# Side-chain changes in a nanobody against ribosomal protein uL29

Target, large ribosomal subunit protein uL29 from Thermoproteota: MGKYLLRTDDIRKMSREERLRKLQELREELVKLRLKAAVGTLENPGAIRAIRKSIARILTVMREEELGIRRGGEG

Starting nanobody (VHH): QVQLQESGGGLVQAGGSLRLSCAASGNTSSILIMGWYRQAPGKEREFVAGIVGHITVYADSVKGRFTISRDNAKNTVYLQMNSLKPEDTAVYYCAAGPSFRPWDYWGQGTQVTVSS

Co-folded model of the target and the binder:
Amino acid sequence: MGKYLLRTDDIRKMSREERLRKLQELREELVKLRLKAAVGTLENPGAIRAIRKSIARILTVMREEELGIRRGGEG
Amino acid sequence: QVQLQESGGGLVQAGGSLRLSCAASGNTSSILIMGWYRQAPGKEREFVAGIVGHITVYADSVKGRFTISRDNAKNTVYLQMNSLKPEDTAVYYCAAGPSFRPWDYWGQGTQVTVSS
Repeated sequence: MGKYLLRTDDIRKMSREERLRKLQELREELVKLRLKAAVGTLENPGAIRAIRKSIARILTVMREEELGIRRGGEG
Repeated sequence: QVQLQESGGGLVQAGGSLRLSCAASGNTSSILIMGWYRQAPGKEREFVAGIVGHITVYADSVKGRFTISRDNAKNTVYLQMNSLKPEDTAVYYCAAGPSFRPWDYWGQGTQVTVSS
């Protein structure tokens, strides 16, 4: 549960490489959890929601920096 | 637009091993998930194993005995079945899909019979 939900402040402290690595890790874990849910073996359905939220947060932070909307801790 | 063909089924004694193969053809680049189900006579079809990329999931009844793997170059998924038991007797079906919606594509099935 908590291990899947990232705070935006923590994401902003990551380098671009760290964000890309975390994004890939979360996408792979989401696939595993969705597979477990599809076959009826998922024990913690809240984990899917938490991972989706964290992925969205990472993508938002990366887009803000790409567009120049937010840099560093201005956020 | 995806066709799945299973092979490798047969008769084997308890404790023995079999390796099932499922070759995919057609629009295979759209396949995200592949897996195996089985159906014993008079029972509902049940999940055995699934794979997405290198990520695998197994039913509890087969963990430690069955291994799923995938050869992307051959568009083929495998099920290595070791330490087989009579209760593993079933028709085994390969399944695949482009998303986690209901599995879109199914093979014809291959019979596995485990004698005591």

The site lay on a helical stretch of the target, where nonpolar V31, L35, A38 and V39 sat among charged E28, K32, R34 and K36. Residues are numbered sequentially along each chain, without an antibody numbering scheme.

In the starting design, the first baseline, four binder residues converged on target L35: I33 from CDR1, V52 and V57 from CDR2, and F100 from CDR3. V52 also met target V31, V57 met target K36, and F100 lay against target V31 and R34. Binder I55 in CDR2 rested on target K32, while framework F47 and CDR3 W103 covered target V39.

All structures and binding effects here were computed, and none was tested by experiment.

## Variant 1: V57W+F100E

V57W+F100E came out behind the baseline in the prediction. No reliable binding pose emerged, so the new contacts were unknown. Tryptophan added much bulk where valine had met target L35 and K36, and glutamate put a charge where a ring had covered target V31, R34 and L35. Either could have been costly.

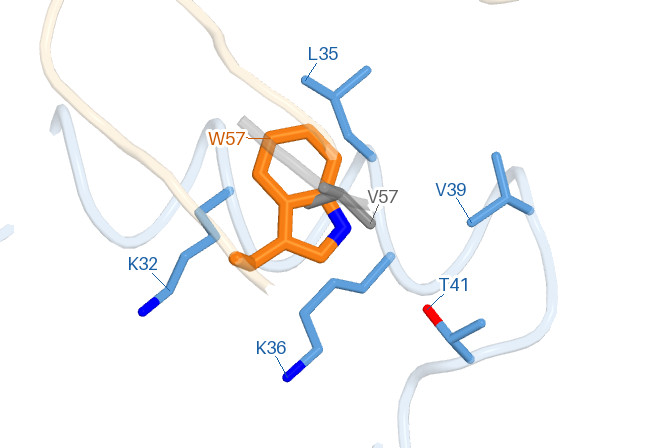
V57W near target K32, L35, K36, V39 and T41, with the old side chain in gray, the new one in orange and target residues in blue. In every panel, a dashed line is a polar contact in that particular model; the description keeps to bonds found in a majority of the models.

## Variant 2: I33T+G50Y+F100L

I33T+G50Y+F100L was expected to hurt binding. The binder could not be placed with confidence. Threonine and leucine offered less nonpolar surface at two positions that had lain against target L35. Tyrosine also introduced a ring at CDR2 position 50, where glycine had only grazed L35 and room may have been scarce.

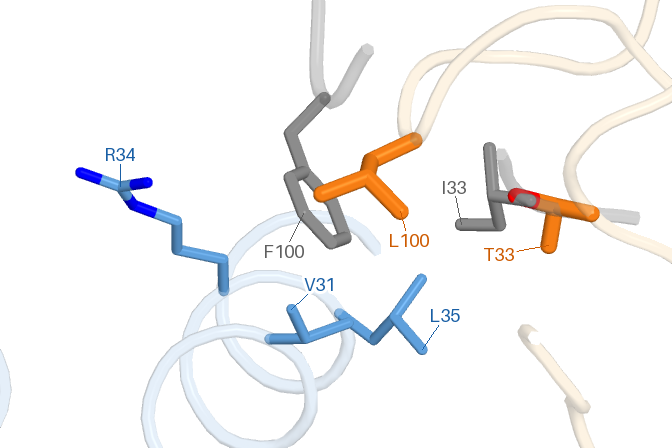
F100L and I33T with target V31, R34 and L35.

## Variant 3: H54F+V57D

The prediction put H54F+V57D behind the baseline. In CDR2, H54 had made a glancing contact with target E28, and V57 had rested on target L35 and K36. The changes removed a potential hydrogen-bond donor and replaced a nonpolar side chain with an acid, but without a dependable pose the cause remained open.

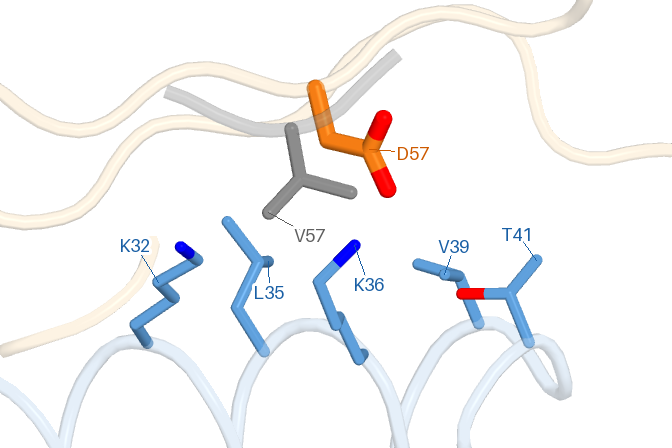
V57D with target K32, L35, K36, V39 and T41.

## Variant 4: G50V+V52A+V57L

G50V+V52A+V57L also came out behind in the prediction. Its binding arrangement was uncertain. These CDR2 changes added no polarity, but enlarged positions 50 and 57 and trimmed V52, which had touched target V31 and L35. The result suggested that shape mattered around L35 as well as hydrophobicity.

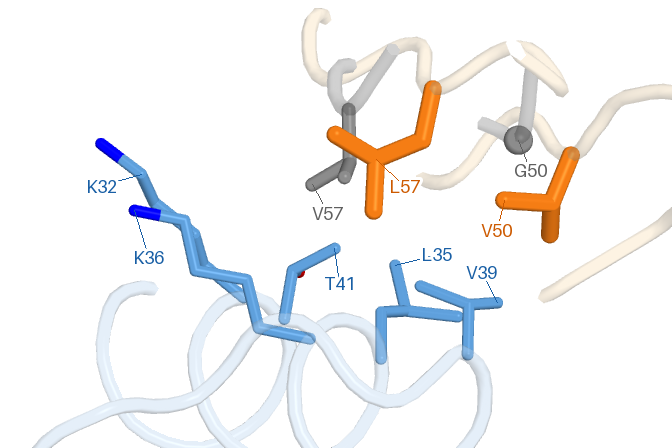
V57L and G50V beside target K32, L35, K36, V39 and T41.

## Variant 5: I51Y+H54R+F100D

Together, I51Y+H54R+F100D were expected to hurt. No convincing complex formed in the model. Binder I51 and H54 had only brushed target L35 and E28, respectively, whereas F100 had spanned target V31, R34 and L35. Losing that ring to a short acid was a plausible cause, though the CDR2 changes could have contributed.

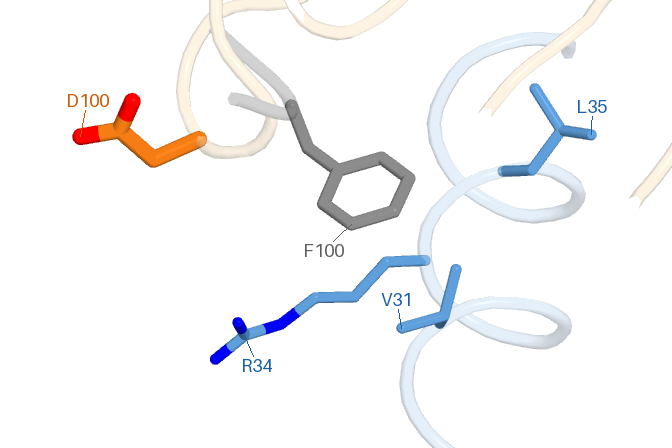
F100D with target V31, R34 and L35.

## Variant 6: I33D+G50F

I33D+G50F fell behind the baseline in the prediction. The pose was unresolved. Both positions had been next to target L35, where aspartate would be costly to bury and phenylalanine would need far more room than glycine. The starting design remained the baseline.

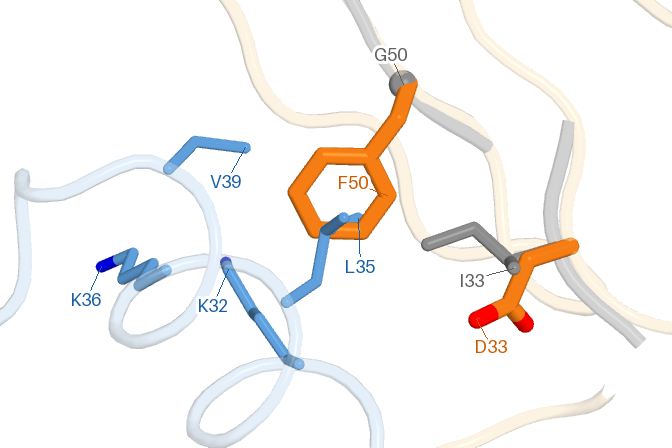
I33D and G50F laid onto the baseline's pose, with target K32, L35, K36 and V39.

## Variant 7: G50Y+T56V+F100L

The expected effect of G50Y+T56V+F100L was to hurt binding. This variant too lacked a reliable pose. Binder T56 in CDR2 had scarcely reached target K32. The other two changes, both near target L35, repeated those in variant 2, casting suspicion on the pair without separating them.

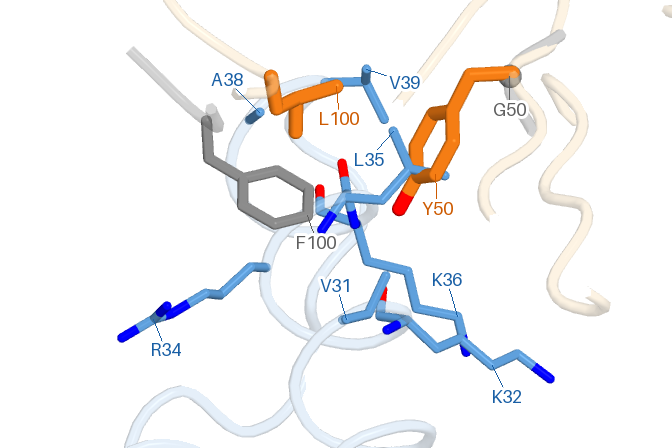
F100L and G50Y laid onto the baseline's pose, with target V31, K32, R34, L35, K36, A38 and V39.

## Variant 8: I33M+V57Y+P98L

I33M+V57Y+P98L came out far ahead in the prediction and became the baseline. Binder Y57 kept valine's contacts with target L35 and K36, extended to V39 and T41, and hydrogen-bonded to T41. M33 lay against target A38, whereas isoleucine had met L35. Elsewhere, binder H54 gained a hydrogen bond to target E28, and P102 in CDR3 settled against target A38.

CDR3 position 98 had no persistent target contact before or after, although removing a proline can change how a loop folds. The gain could not be assigned to any single change.

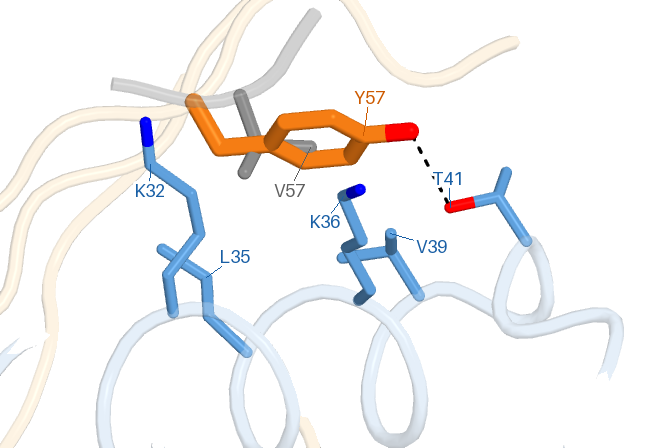
V57Y with target K32, L35, K36, V39 and T41.

## Variant 9: I55F+F100L+P102A

I55F+F100L+P102A was expected to hurt considerably. Binder F55 kept target E28 and V31 but lost K32, L100 kept target R34 but lost L35, and A102 no longer held target A38. The contact of binder M33 with A38 and the hydrogen bond of binder H54 to E28 also disappeared. This thinning along the whole site probably explained the setback.

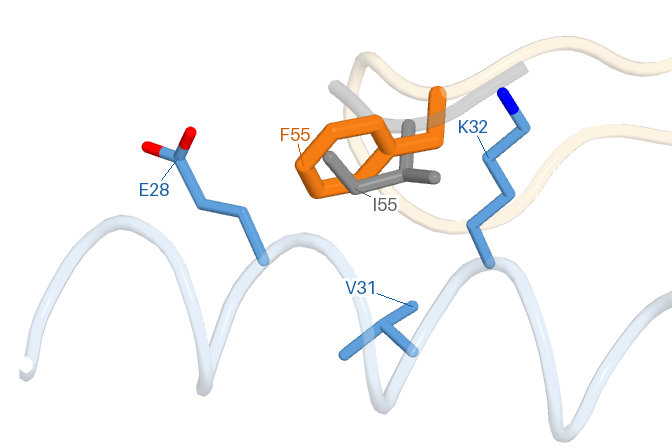
I55F with target E28, V31 and K32.

## Variant 10: V52I+Y57F

V52I+Y57F landed far behind the baseline in the prediction. No trustworthy pose remained, despite the modest chemistry. Phenylalanine lacked the hydroxyl of Y57, which had hydrogen-bonded to target T41, and isoleucine added one carbon where V52 had fitted against target V31 and L35. Crowding at position 52 was one possible reading, but no new contacts were available to confirm it.

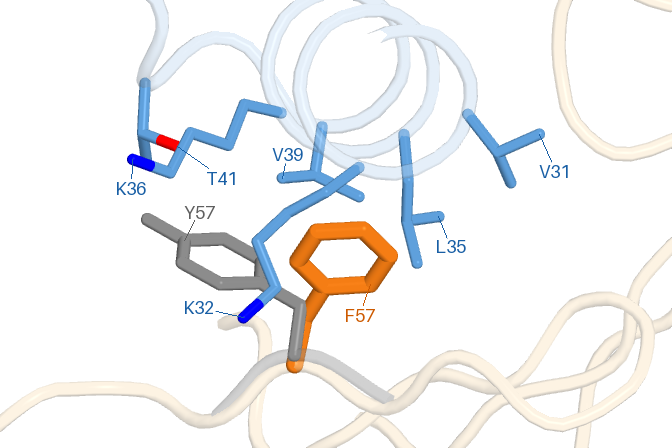
Y57F laid onto the baseline's pose, with target V31, K32, L35, K36, V39 and T41.

## Variant 11: Y57A+F100Y+W103E

Y57A+F100Y+W103E was expected to hurt badly. The model gave no clear placement. Binder Y57 and W103 had both covered target V39, and their rings gave way to a methyl group and an acid. Position 100, previously against target R34 and L35, gained a hydroxyl. Reduced nonpolar cover was a likely contributor.

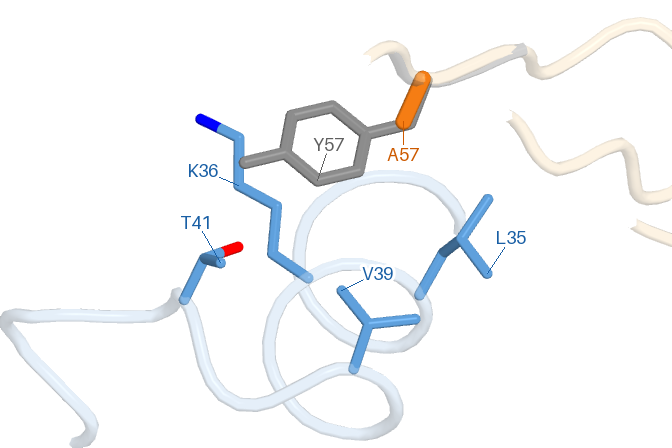
Y57A laid onto the baseline's pose, with target L35, K36, V39 and T41.

## Variant 12: M33I+Y57V+P102G

M33I+Y57V+P102G came out about level in the prediction and was not kept. Binder I33 returned to target L35, V57 held only target L35 and K36, and G102 gave up the contact with target A38. Two of the three changes from variant 8 had been undone with little net effect. This hinted that the T41 hydrogen bond was dispensable and that binder L98 mattered, although G102 might have compensated.

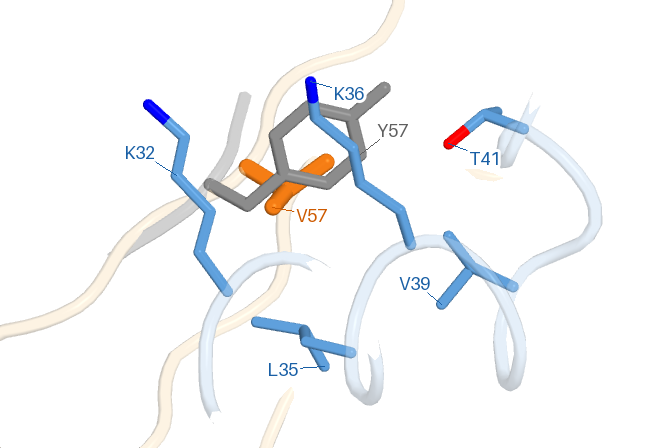
Y57V with target K32, L35, K36, V39 and T41.

## Variant 13: I55K+Y57D

I55K+Y57D left predicted binding essentially unchanged, and the baseline stood. Binder K55 touched target E28, V31 and K32, as isoleucine had. D57 lost target V39 but stayed against L35 and K36, formed a salt bridge with K36 and hydrogen-bonded to T41. Binder F47 gained contact with T41, while H54 lost its hydrogen bond to target E28.

Gains and losses may have cancelled. Aspartate at 57 was tolerated in this setting, so variant 3 did not imply a general rule against it.

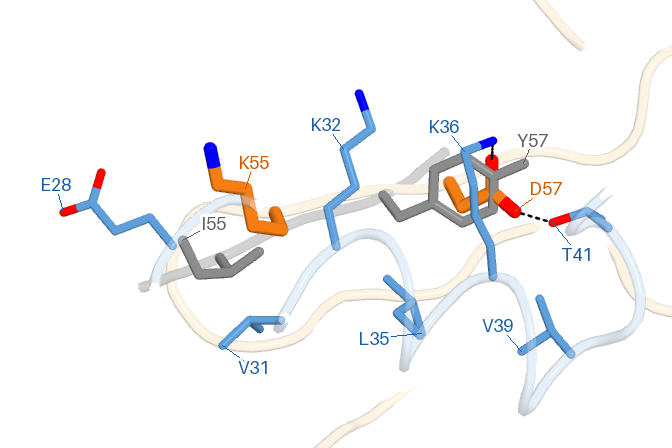
Y57D and I55K with target E28, V31, K32, L35, K36, V39 and T41.

## Variant 14: M33I+Y57V+G97A

The prediction placed M33I+Y57V+G97A roughly even with the baseline, which was retained. Binder I33 again traded target A38 for L35, and V57 met target K32, L35 and K36 without reaching V39 or T41. Binder W103 also lost V39. CDR3 position 97 had no lasting target contact in either form.

Variants 12 and 14 both matched a baseline far ahead of the start, and their only shared difference from the start was P98L. That suggested an indirect benefit through the loop, though P98L was never tried alone.

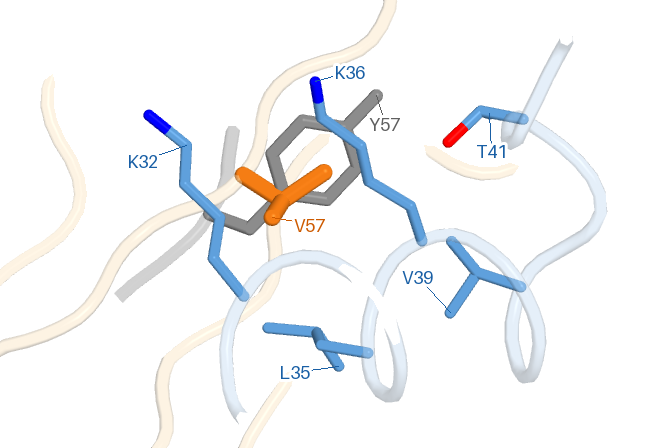
Y57V beside target K32, L35, K36, V39 and T41.

## Variant 15: Y57I+P102G

Y57I+P102G was expected to help, and both changes entered the baseline. Binder I57 gave up target V39 and T41 and lay against K32, L35 and K36. G102 made no stable contact, but M33 now touched target L35 as well as A38.

Isoleucine plausibly suited the surface formed by the leucine and the nonpolar stems of the two lysines. Variant 12 had also carried G102 and had only drawn level, so the advantage over it appeared to come from M33, I57 or both.

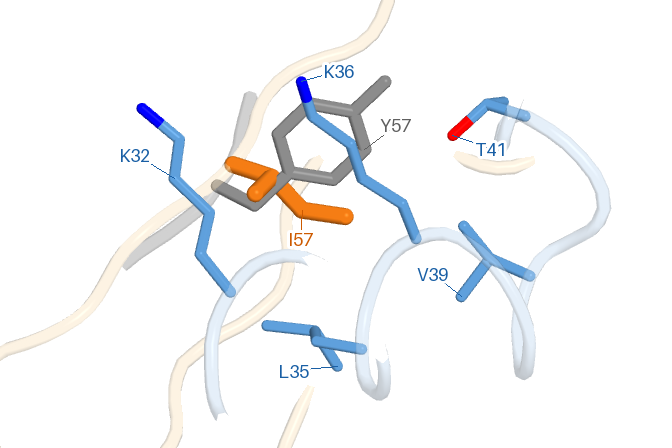
Y57I with target K32, L35, K36, V39 and T41.

## Variant 16: I51L+V52F+F100D

I51L+V52F+F100D came out far behind the new baseline in the prediction. Its pose could not be established. Binder I51 had been marginal to the interface, but V52 and F100 had jointly covered target V31 and L35. A bulky ring at one position and an acid at the other may have disrupted that patch from both sides.

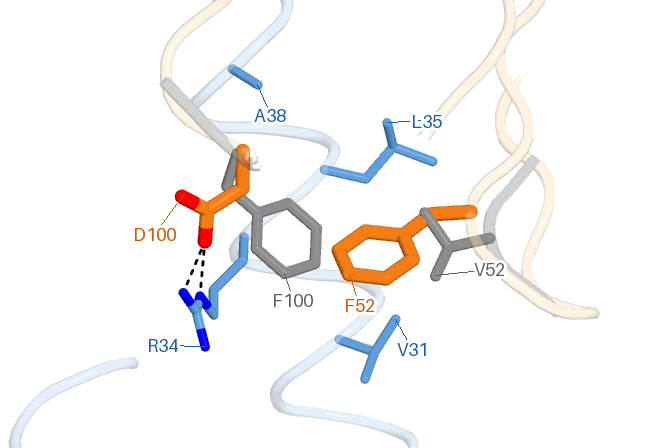
F100D and V52F with target V31, R34, L35 and A38.

## Variant 17: V52Y+I55N+F100S

V52Y+I55N+F100S was expected to hurt severely and was not kept. No credible pose was found. Position 52 was again enlarged beside target V31 and L35, while serine removed the ring at 100. Asparagine made position 55 polar where isoleucine had lain along target E28, V31 and K32. Crowding and lost nonpolar contact were both possible causes.

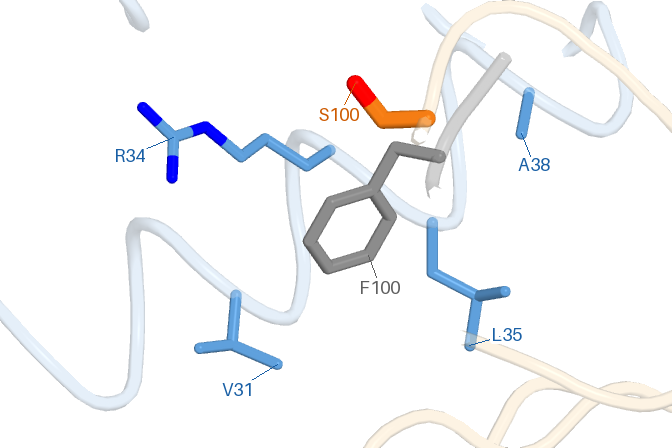
F100S with target V31, R34, L35 and A38.

## The final design: I33M+V57I+P98L+P102G

The best design overall was variant 15: QVQLQESGGGLVQAGGSLRLSCAASGNTSSILMMGWYRQAPGKEREFVAGIVGHITIYADSVKGRFTISRDNAKNTVYLQMNSLKPEDTAVYYCAAGLSFRGWDYWGQGTQVTVSS

It came out far ahead of the start in the prediction, and its interface was modeled with moderate confidence.

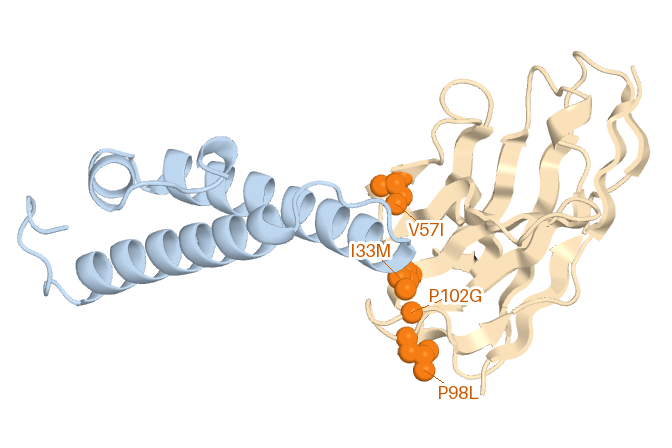
The whole final complex, with the target in pale blue, the binder in pale orange and side chains that differ from the start as orange spheres.

## What the predictions favored

The predictions favored closely fitted nonpolar cover around target L35, supplied by binder M33, V52, I57 and F100. V52 and F100 also covered target V31, and M33 reached target A38. At one end of the site, aromatic binder F47 and W103 covered target V39. At the other, binder I55 lay along target E28, V31 and K32, and H54 provided a polar partner for E28.

Binder position 57 allowed some variety. Isoleucine appeared in the best design, while tyrosine, valine and aspartate each appeared in competitive ones, as did lysine at 55. The best design also had leucine at 98 and glycine at 102 in place of two CDR3 prolines. Neither held a steady target contact, which suggested that loop shape deserved attention too.

The patterns to avoid were replacing binder F100, resizing V52, adding a side chain at G50 and making position 33 polar. Every variant with one of these came out behind, though always alongside other changes, so the individual costs remained inferences. The best-supported core kept glycine at 50, a compact valine at 52 and a phenylalanine ring at 100.